Substitutions in an antibody Fv against a Deinococcus response regulator

The target was a response regulator transcription factor from Deinococcus.

Target sequence: MDGIQTAAEVKRGWPGSGIRVPHATSPLTPRETEVLRLIADGQGNREIAEQLGMSVSTVKLHVQDILVKLRAADRTQAAVQALRRGLL

Starting Fv, with VH and VL each numbered sequentially: VH: EVQLVESGGGLVQPGGSLRLSCAASGFTISDYFIHWVRQAPGKGLEWVARIRTETGSIRYADSVKGRFTISADTSKNTAYLQMNSLRAEDTAVYYCAKGQRSPLLGGLDVWGQGTLVTVSS VL: DIQMTQSPSSLSASVGDRVTITCRASQDLNASGVNLLAWYQQKPGKAPKLLIYWADRLESGVPSRFSGSGSGTDFTLTISSLQPEDFATYYCQQFRSSPFTFGQGTKVEIK

The two are predicted to dock like this:
Amino acid sequence: MDGIQTAAEVKRGWPGSGIRVPHATSPLTPRETEVLRLIADGQGNREIAEQLGMSVSTVKLHVQDILVKLRAADRTQAAVQALRRGLL
Amino acid sequence: EVQLVESGGGLVQPGGSLRLSCAASGFTISDYFIHWVRQAPGKGLEWVARIRTETGSIRYADSVKGRFTISADTSKNTAYLQMNSLRAEDTAVYYCAKGQRSPLLGGLDVWGQGTLVTVSS
Amino acid sequence: DIQMTQSPSSLSASVGDRVTITCRASQDLNASGVNLLAWYQQKPGKAPKLLIYWADRLESGVPSRFSGSGSGTDFTLTISSLQPEDFATYYCQQFRSSPFTFGQGTKVEIK
């Protein structure tokens, strides 16, 4: 039931600082997870496209899929949700 | 001790250029966003720009876009603000500040002492 | 851009008073159950100091007399018992979207 990380837990180094603790099956594919991690690091679509070796159009499609899957209104909501749920 | 130290401020004429430095110690700048925030004399704080050096992710305030360039040199653990086409309204104390590891936490948790830039004819 | 408006612009209070400062955003700062807002203290001639992040989370090393509350567009910083060292100007900042704008500041003067 409770997979929500506290602000202190997020501050101590989630995401990207260590082994993720599994507590729920992620609704995201591995590629969508990579895209969302870069969103959480503050990257825009052009920067994400460059880093992952894909077109900006492809990044936009991944972002759209992520928003649908997480029922998030925008990329910031998606990134915050994912950080709090430990999906990244 | 985690510390940021700004330098490079001074007096410059309108249309001139200046480069500010933000030297970090006690942490690796590539792990964090580095921000520039300015404060005109007797006025409030104004966010200027940020960079994540690891990825080159950069954002500017509209008031400085096209005139200012934020950059960093990780080998020197230092961020920079190149200011071109300076105007009188750019007169301010310029702070550099460290964001948290995740930008979505928000909050600038370490600040330098500031460096004064005066743009006057 | 998200506009941030603080109230009041200044206030005077005595040591021991409860002080409240408000910050209003022109757009909702909520993102998936947290509010992307920080509070800072700035003393004359010094750099700002982070007090609160995520609207109500106390930064490490900040005295517990400081607290943050509110959600959406309306936020409050409270000093439960004003101390002499709390003479300063206080700023809110949103980080919901770039540019990461500040409020205009609230100056707290101690009588």

All structures and binding changes described here were computed predictions, not laboratory measurements.

Round 1. In the VH R59K + VH D109R variant, the predicted interaction with the target was weakened, and the starting design remained the running best. VH Arg59 had formed a salt bridge with target Glu47 and a hydrogen bond to the Gly42 backbone, while VH Asp109 only grazed target Lys11. The variant could not be placed reliably. Lysine may have lacked the reach of arginine, or the new arginine may have repelled Lys11.

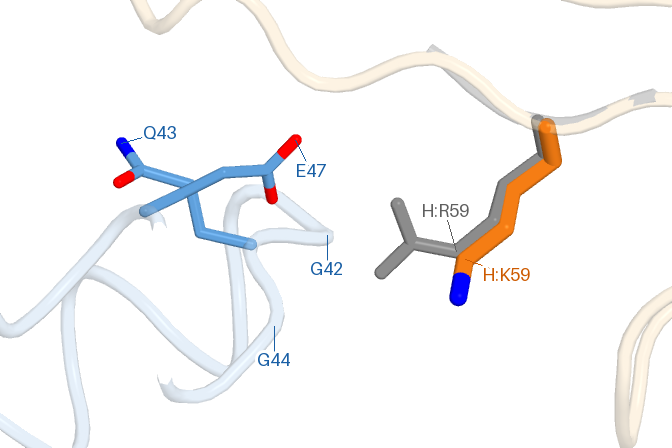
VH R59K overlaid on the earlier pose near target Gly42 and Glu47, with the old side chain gray, the new one orange and target residues blue. Dashes in these pictures mark polar contacts in a single prediction; the text counts only contacts that most of the models share.

Round 2. VH L104F probably improved binding, according to the prediction, and was carried forward. In CDR-H3, VH Leu104 had rested against target Ala40, Ala79, Val80 and Leu83. Phenylalanine covered Thr76, Ala79 and Val80, while VH Leu105 took up target Leu83 and VL Leu36 met target Val80. The broader ring seemed to suit this largely nonpolar helical surface.

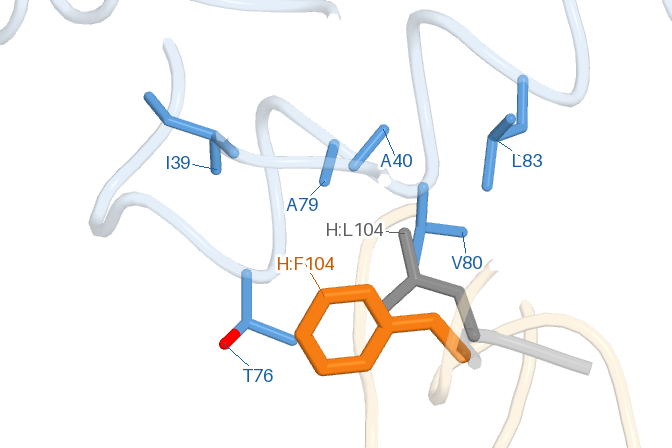
VH L104F among target Ala40, Thr76, Ala79, Val80 and Leu83.

Round 3. With VH P103S applied to the binder, binding was expected to go down, and the substitution was dropped. VH Pro103 had lain against target Asp41 and Gly42, whereas serine merely brushed Ala40. A new salt bridge from VH Arg52 to target Asp41 apparently did not make up for losing the packing, or perhaps the rigidity, of proline.

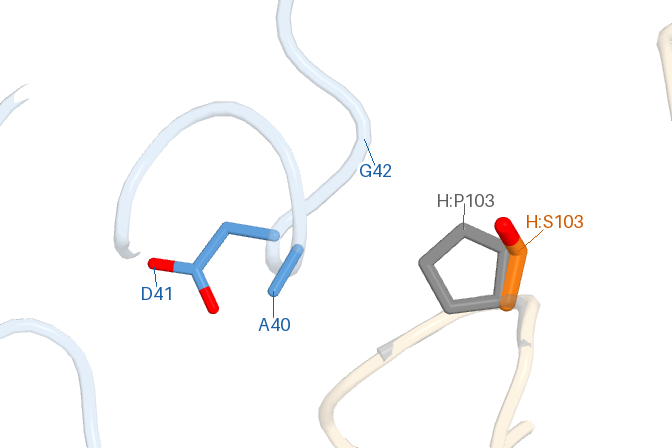
VH P103S beside target Ala40, Asp41 and Gly42.

Round 4. Carrying VH Q100I + VL S32K, the binder formed a modelled interaction far weaker than that of the running best, and neither substitution was kept. VH Gln100 had contacted target Lys11. VL Ser32, in CDR-L1, had sat against target Val80 and Gln81, hydrogen bonding to the Gln77 backbone and, through its own backbone, to Arg84. A lysine plausibly could not fit that close approach, but no dependable pose emerged to show which substitution mattered.

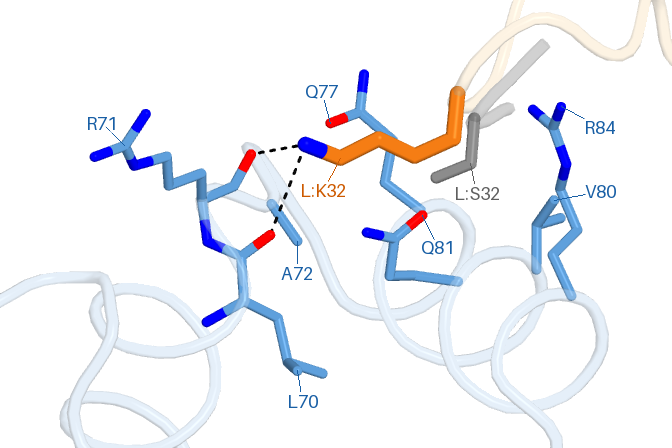
VL S32K near target Gln77, Val80, Gln81 and Arg84.

Round 5. The VH S57T + VL S98R variant gained predicted affinity and became the running best. In CDR-H2, VH Ser57 had hydrogen bonded to target Glu47, while threonine only skimmed Gly42, Gln43 and Glu47. Neither residue at VL 98, in CDR-L3, held a lasting target contact. Nearby, VH Phe33 and VH Thr55 picked up target Gly42 and Gln43 respectively, but hydrogen bonds to the target backbone were lost from VH Arg59 and VH Ser102. The contacts did not readily explain the gain.

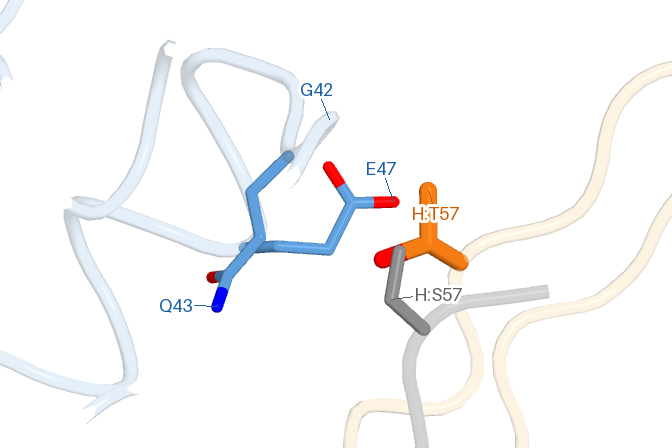
VH S57T next to target Gly42, Gln43 and Glu47.

Round 6. The computed interaction between the target and the VH P103I + VL P99T variant benefited greatly, and both substitutions joined the running best. VH Pro103 had by now touched only target Asp41. Isoleucine covered Asp41 and Gly42 and made a main-chain hydrogen bond with the Ala40 backbone, which proline, lacking an amide hydrogen, cannot donate. VH Thr55 also gained contact with target Leu38 and a hydrogen bond to Asp41. VL 99 had no persistent target contact before or after, though an indirect contribution through the shape of CDR-L3 could not be excluded.

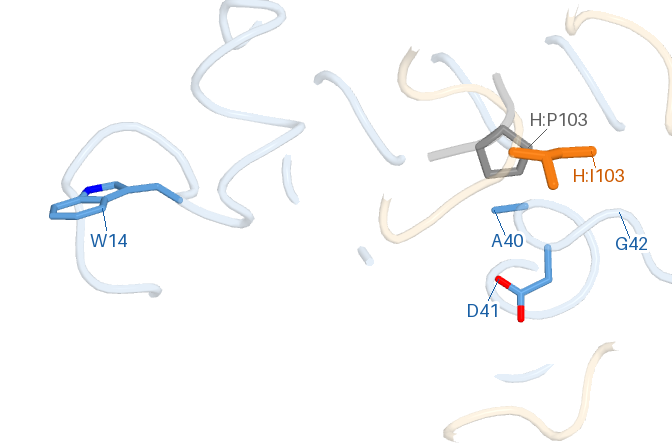
VH P103I with target Trp14, Ala40, Asp41 and Gly42.

Round 7. In the VL S32D variant, the predicted interaction was roughly preserved, and the running best kept its serine. Aspartate still met target Val80 and Gln81 and added a salt bridge with Arg84, but it gave up the contact with Gln77, including the hydrogen bond to its backbone. Trading a hydroxyl for a favorable charge seemed to come out about even.

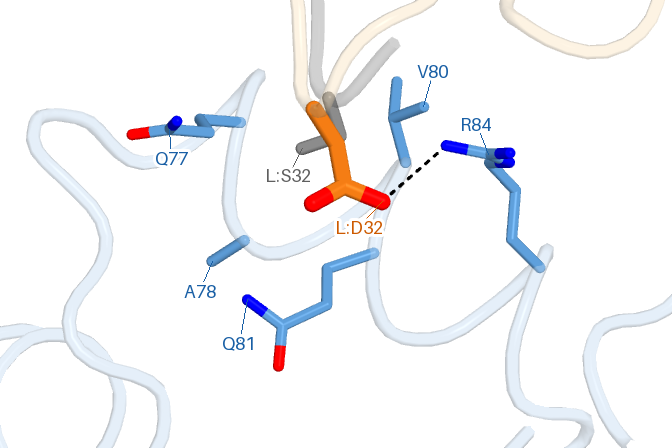
VL S32D beside target Gln77, Val80, Gln81 and Arg84.

Round 8. VL V34R probably impaired binding, as modelled, and was set aside. VL Val34, in CDR-L1, had leaned on target Arg84. Arginine reached Val80 as well but brought a positive charge close to Arg84, and neighboring binder residues lost contacts with target Ala7, Val10 and Lys11. Repulsion was a likely cause.

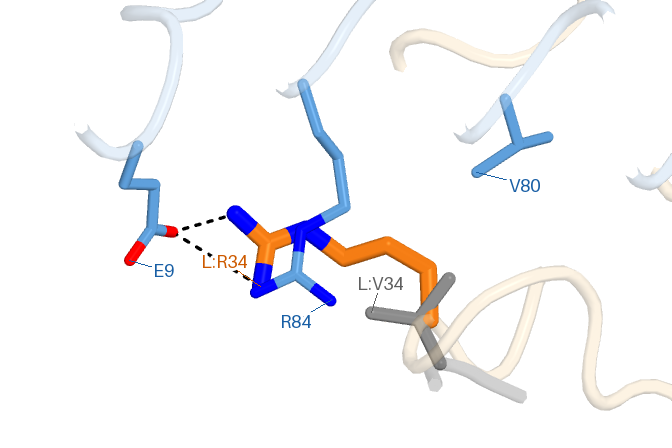
VL V34R near target Val80 and Arg84.

Round 9. When VH R50F + VL R57Y was applied, binding was predicted to go down, so the running best stood. VH 50 lay at the very edge of target Asp41 as either residue. In CDR-L2, VL Tyr57 kept the contact with target Ala7 and removed a like charge near Arg84, which should have been welcome. However, VH Thr57 lost its hydrogen bond to target Asp41. Disturbance around that aspartate may have outweighed the relief, although the pair was never separated.

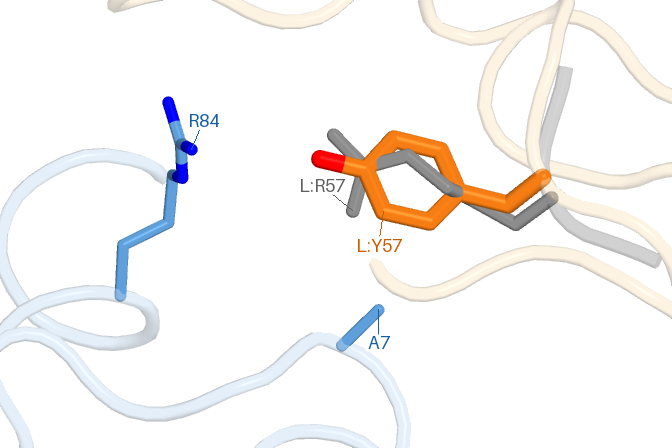
VL R57Y with target Ala7 and Arg84.

Round 10. Carrying VL A31T + VL Y53R, the binder formed a computed interaction weaker than that of the running best, and the pair was discarded. VL Thr31 added target Thr76 to the Gln77 and Val80 contacts of alanine. The framework residue VL Tyr53 had lain across target Ala7 and Lys11, but arginine found no stable partner, perhaps being unsuited to a nearby lysine. The pose shifted, bringing VL Trp54 onto target Trp14 while CDR-L1 lost some of its packing on target Val80 and Gln81.

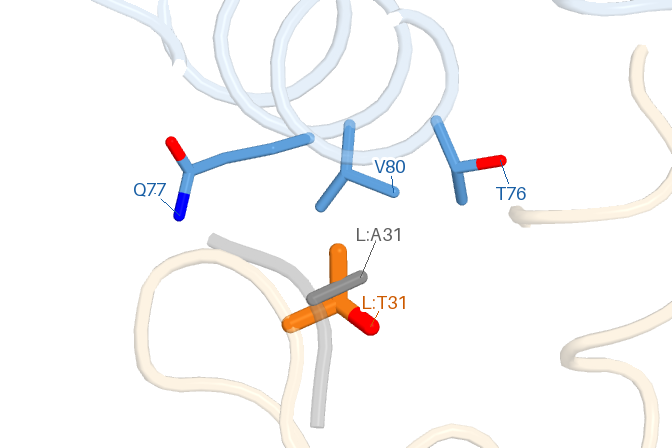
VL A31T next to target Thr76, Gln77 and Val80.

Round 11. The VH T55V + VH I103L variant lost a great deal of predicted affinity and was not retained. VH Thr55 had touched target Leu38 and hydrogen bonded to Asp41. Valine, similar in shape but without the hydroxyl, did neither, and its backbone hydrogen bond moved from target Gln51 to Gln43. VH Thr57 lost its bonds to target Asp41 and Gln43 as well. VH Leu103 kept the main-chain bond with target Ala40 but no longer covered Asp41 and Gly42, so either substitution could have loosened this region.

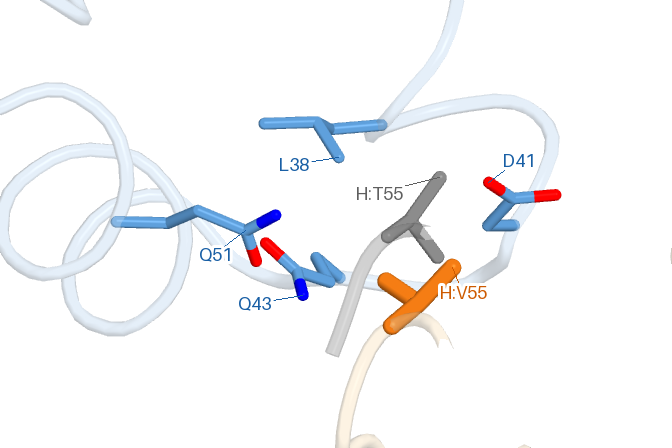
VH T55V among target Leu38, Asp41, Gln43 and Gln51.

Round 12. The modelled interaction between the target and the VH R52I + VH I103L variant suffered badly, leaving the running best unchanged. Isoleucine at VH 52 removed the salt bridge with target Asp41, and the hydrogen bond from VH Thr57 to that aspartate went too. VH Leu103 held target Ala40 and Asp41 but missed Gly42. Its presence in both this round and the previous one hinted that side-chain branching mattered, but each time its companion had also removed a polar partner of Asp41.

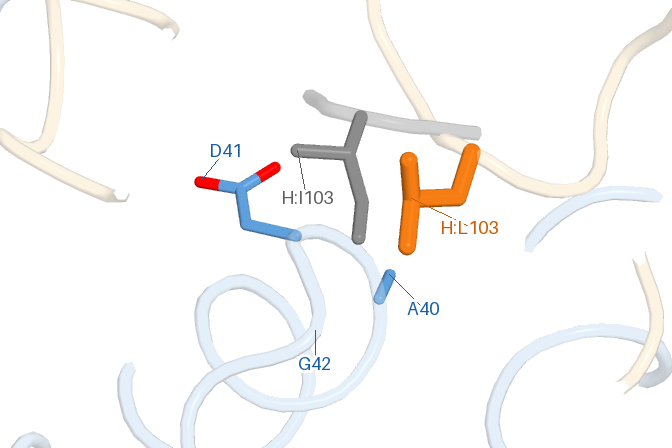
VH I103L beside target Ala40, Asp41 and Gly42.

Round 13. In the VH F33H + VH F104L variant, the predicted interaction was weakened, and both phenylalanines stayed in the running best. In CDR-H1, VH His33 met target Asp41 as phenylalanine had. VH Phe104 had spanned target Ala40, Thr76, Ala79 and Val80, whereas leucine reached only Ala79 and Val80. The smaller footprint was a plausible cause given round 2, though histidine may have contributed.

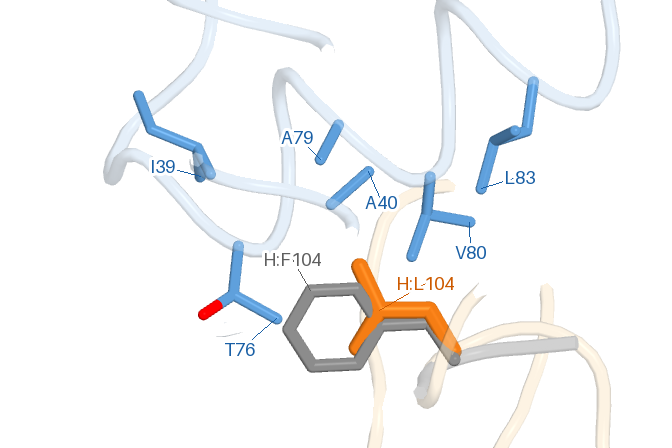
VH F104L among target Ala40, Thr76, Ala79 and Val80.

Round 14. VH F104E + VL A31F probably impaired binding severely, by the prediction, and was rejected. The variant had no trustworthy pose, so only the old contacts offered clues. Glutamate would have put a charge on the nonpolar patch around target Ala79 and Val80, and phenylalanine might have been too large where VL Ala31 had fitted against target Gln77 and Val80.

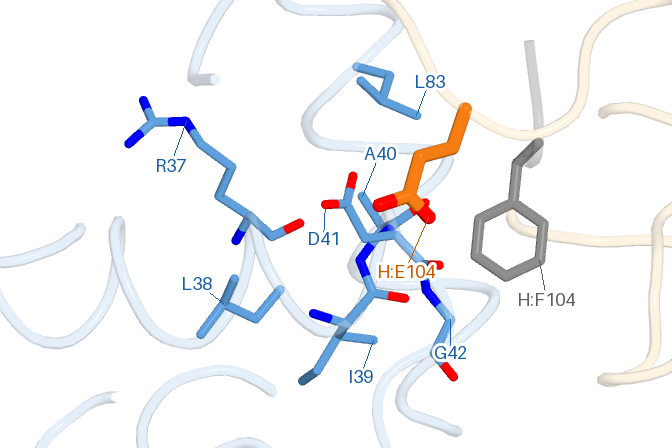
VH F104E overlaid on the earlier pose near target Ile39, Ala40, Asp41 and Leu83.

Round 15. With VH S102A + VL S32T applied, binding was expected to fall sharply, and neither was carried forward. VH Ala102 still touched target Ala40 and Leu83 but lacked the hydroxyl that had bonded to the Ala40 backbone. VL Thr32 had a hydroxyl, yet lost both the bond to the target Gln77 backbone and the Val80 contact, possibly because of its extra methyl group. Since the Gln77 bond had been traded without net cost in round 7, its loss here was at most a partial explanation.

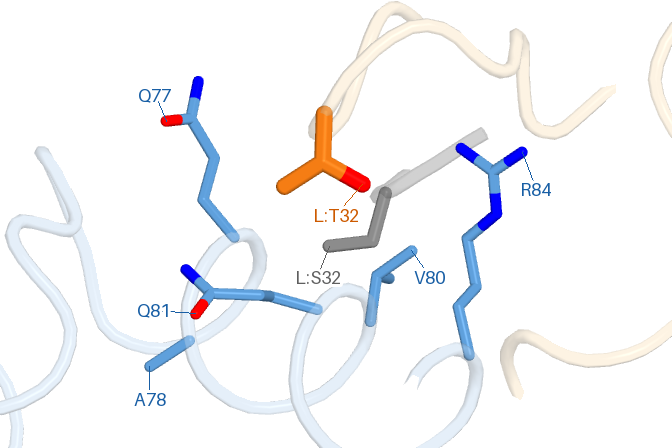
VL S32T near target Gln77, Val80, Gln81 and Arg84.

Round 16. Carrying VH T57S + VH F104L, the binder formed a predicted interaction weaker than that of the running best, so both reversions were dropped. VH Ser57 kept the hydrogen bonds to target Asp41 and Gln43 but lost the packing of threonine against Asp41. VH Leu104 reached the same residues as phenylalanine, perhaps less snugly. In the running best, VL Arg98 had come to bond to the target Gly42 backbone and pair with Glu47; here VH Arg59 took over both contacts.

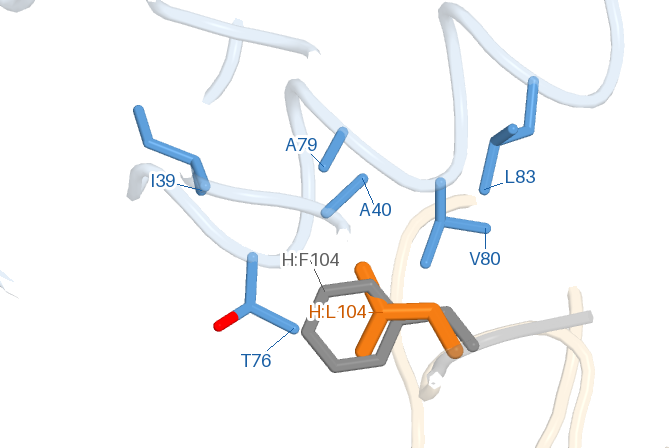
VH F104L with target Ala40, Thr76, Ala79, Val80 and Leu83.

Round 17. The VH T55L + VH S102I variant lost much of its computed affinity and was not adopted. VH Leu55 still touched target Asp41 but lost Leu38 and the hydrogen bonds to Asp41 and Gln51, and VH Thr57 also let go of that aspartate. VH Ile102 gained target Trp14 while forfeiting the bond to the Ala40 backbone. Nonpolar bulk seemed a poor exchange for well-placed hydroxyls, though neither position was tested alone.

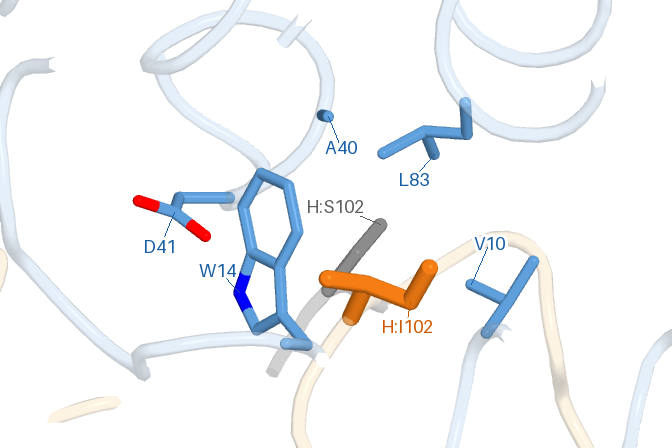
VH S102I beside target Trp14, Ala40 and Leu83.

The best design overall came from round 6. It carried VH S57T + VH P103I + VH L104F + VL S98R + VL P99T, had a confidently modelled interface, and was predicted to bind far better than the starting Fv.

Final sequence: VH: EVQLVESGGGLVQPGGSLRLSCAASGFTISDYFIHWVRQAPGKGLEWVARIRTETGTIRYADSVKGRFTISADTSKNTAYLQMNSLRAEDTAVYYCAKGQRSIFLGGLDVWGQGTLVTVSS VL: DIQMTQSPSSLSASVGDRVTITCRASQDLNASGVNLLAWYQQKPGKAPKLLIYWADRLESGVPSRFSGSGSGTDFTLTISSLQPEDFATYYCQQFRSRTFTFGQGTKVEIK

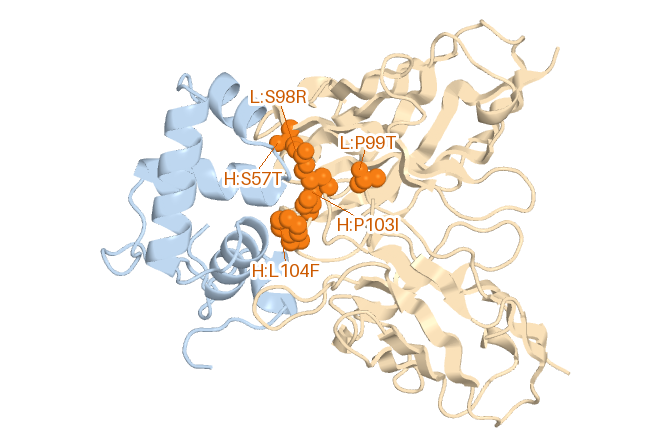
The whole final complex, with the target pale blue, the binder pale orange and the side chains that differ from the start as orange spheres.

The predictions favored a CDR-H3 that combined nonpolar packing with hydrogen bonds to the target backbone. The clearest preference was for phenylalanine over leucine at VH 104, against target Ala40, Thr76, Ala79 and Val80. Beside it, the favored design had a small hydroxyl side chain at VH 102 and isoleucine at VH 103, both residues bonded to the target Ala40 backbone, with VH Leu105 on target Val10 and Leu83. Target Asp41 was best served by polar partners, namely arginine at VH 52 and threonines at VH 55 and VH 57, although most of these preferences rested on paired substitutions.

On the light chain, the predictions favored small residues at VL 31 and VL 32 against the target helix from Gln77 to Arg84, with serine or aspartate at VL 32, and an uncharged valine at VL 34. VL Tyr53 covered target Ala7 and Lys11, while VL Glu59, VL Arg96 and VL Arg98 complemented target Lys11, Asp74 and Glu47 respectively. The variants to avoid were those that added positive charge near target Arg84 or Lys11, put a charge at VH 104, crowded CDR-L1, or stripped target Asp41 and the Ala40 backbone of their polar partners.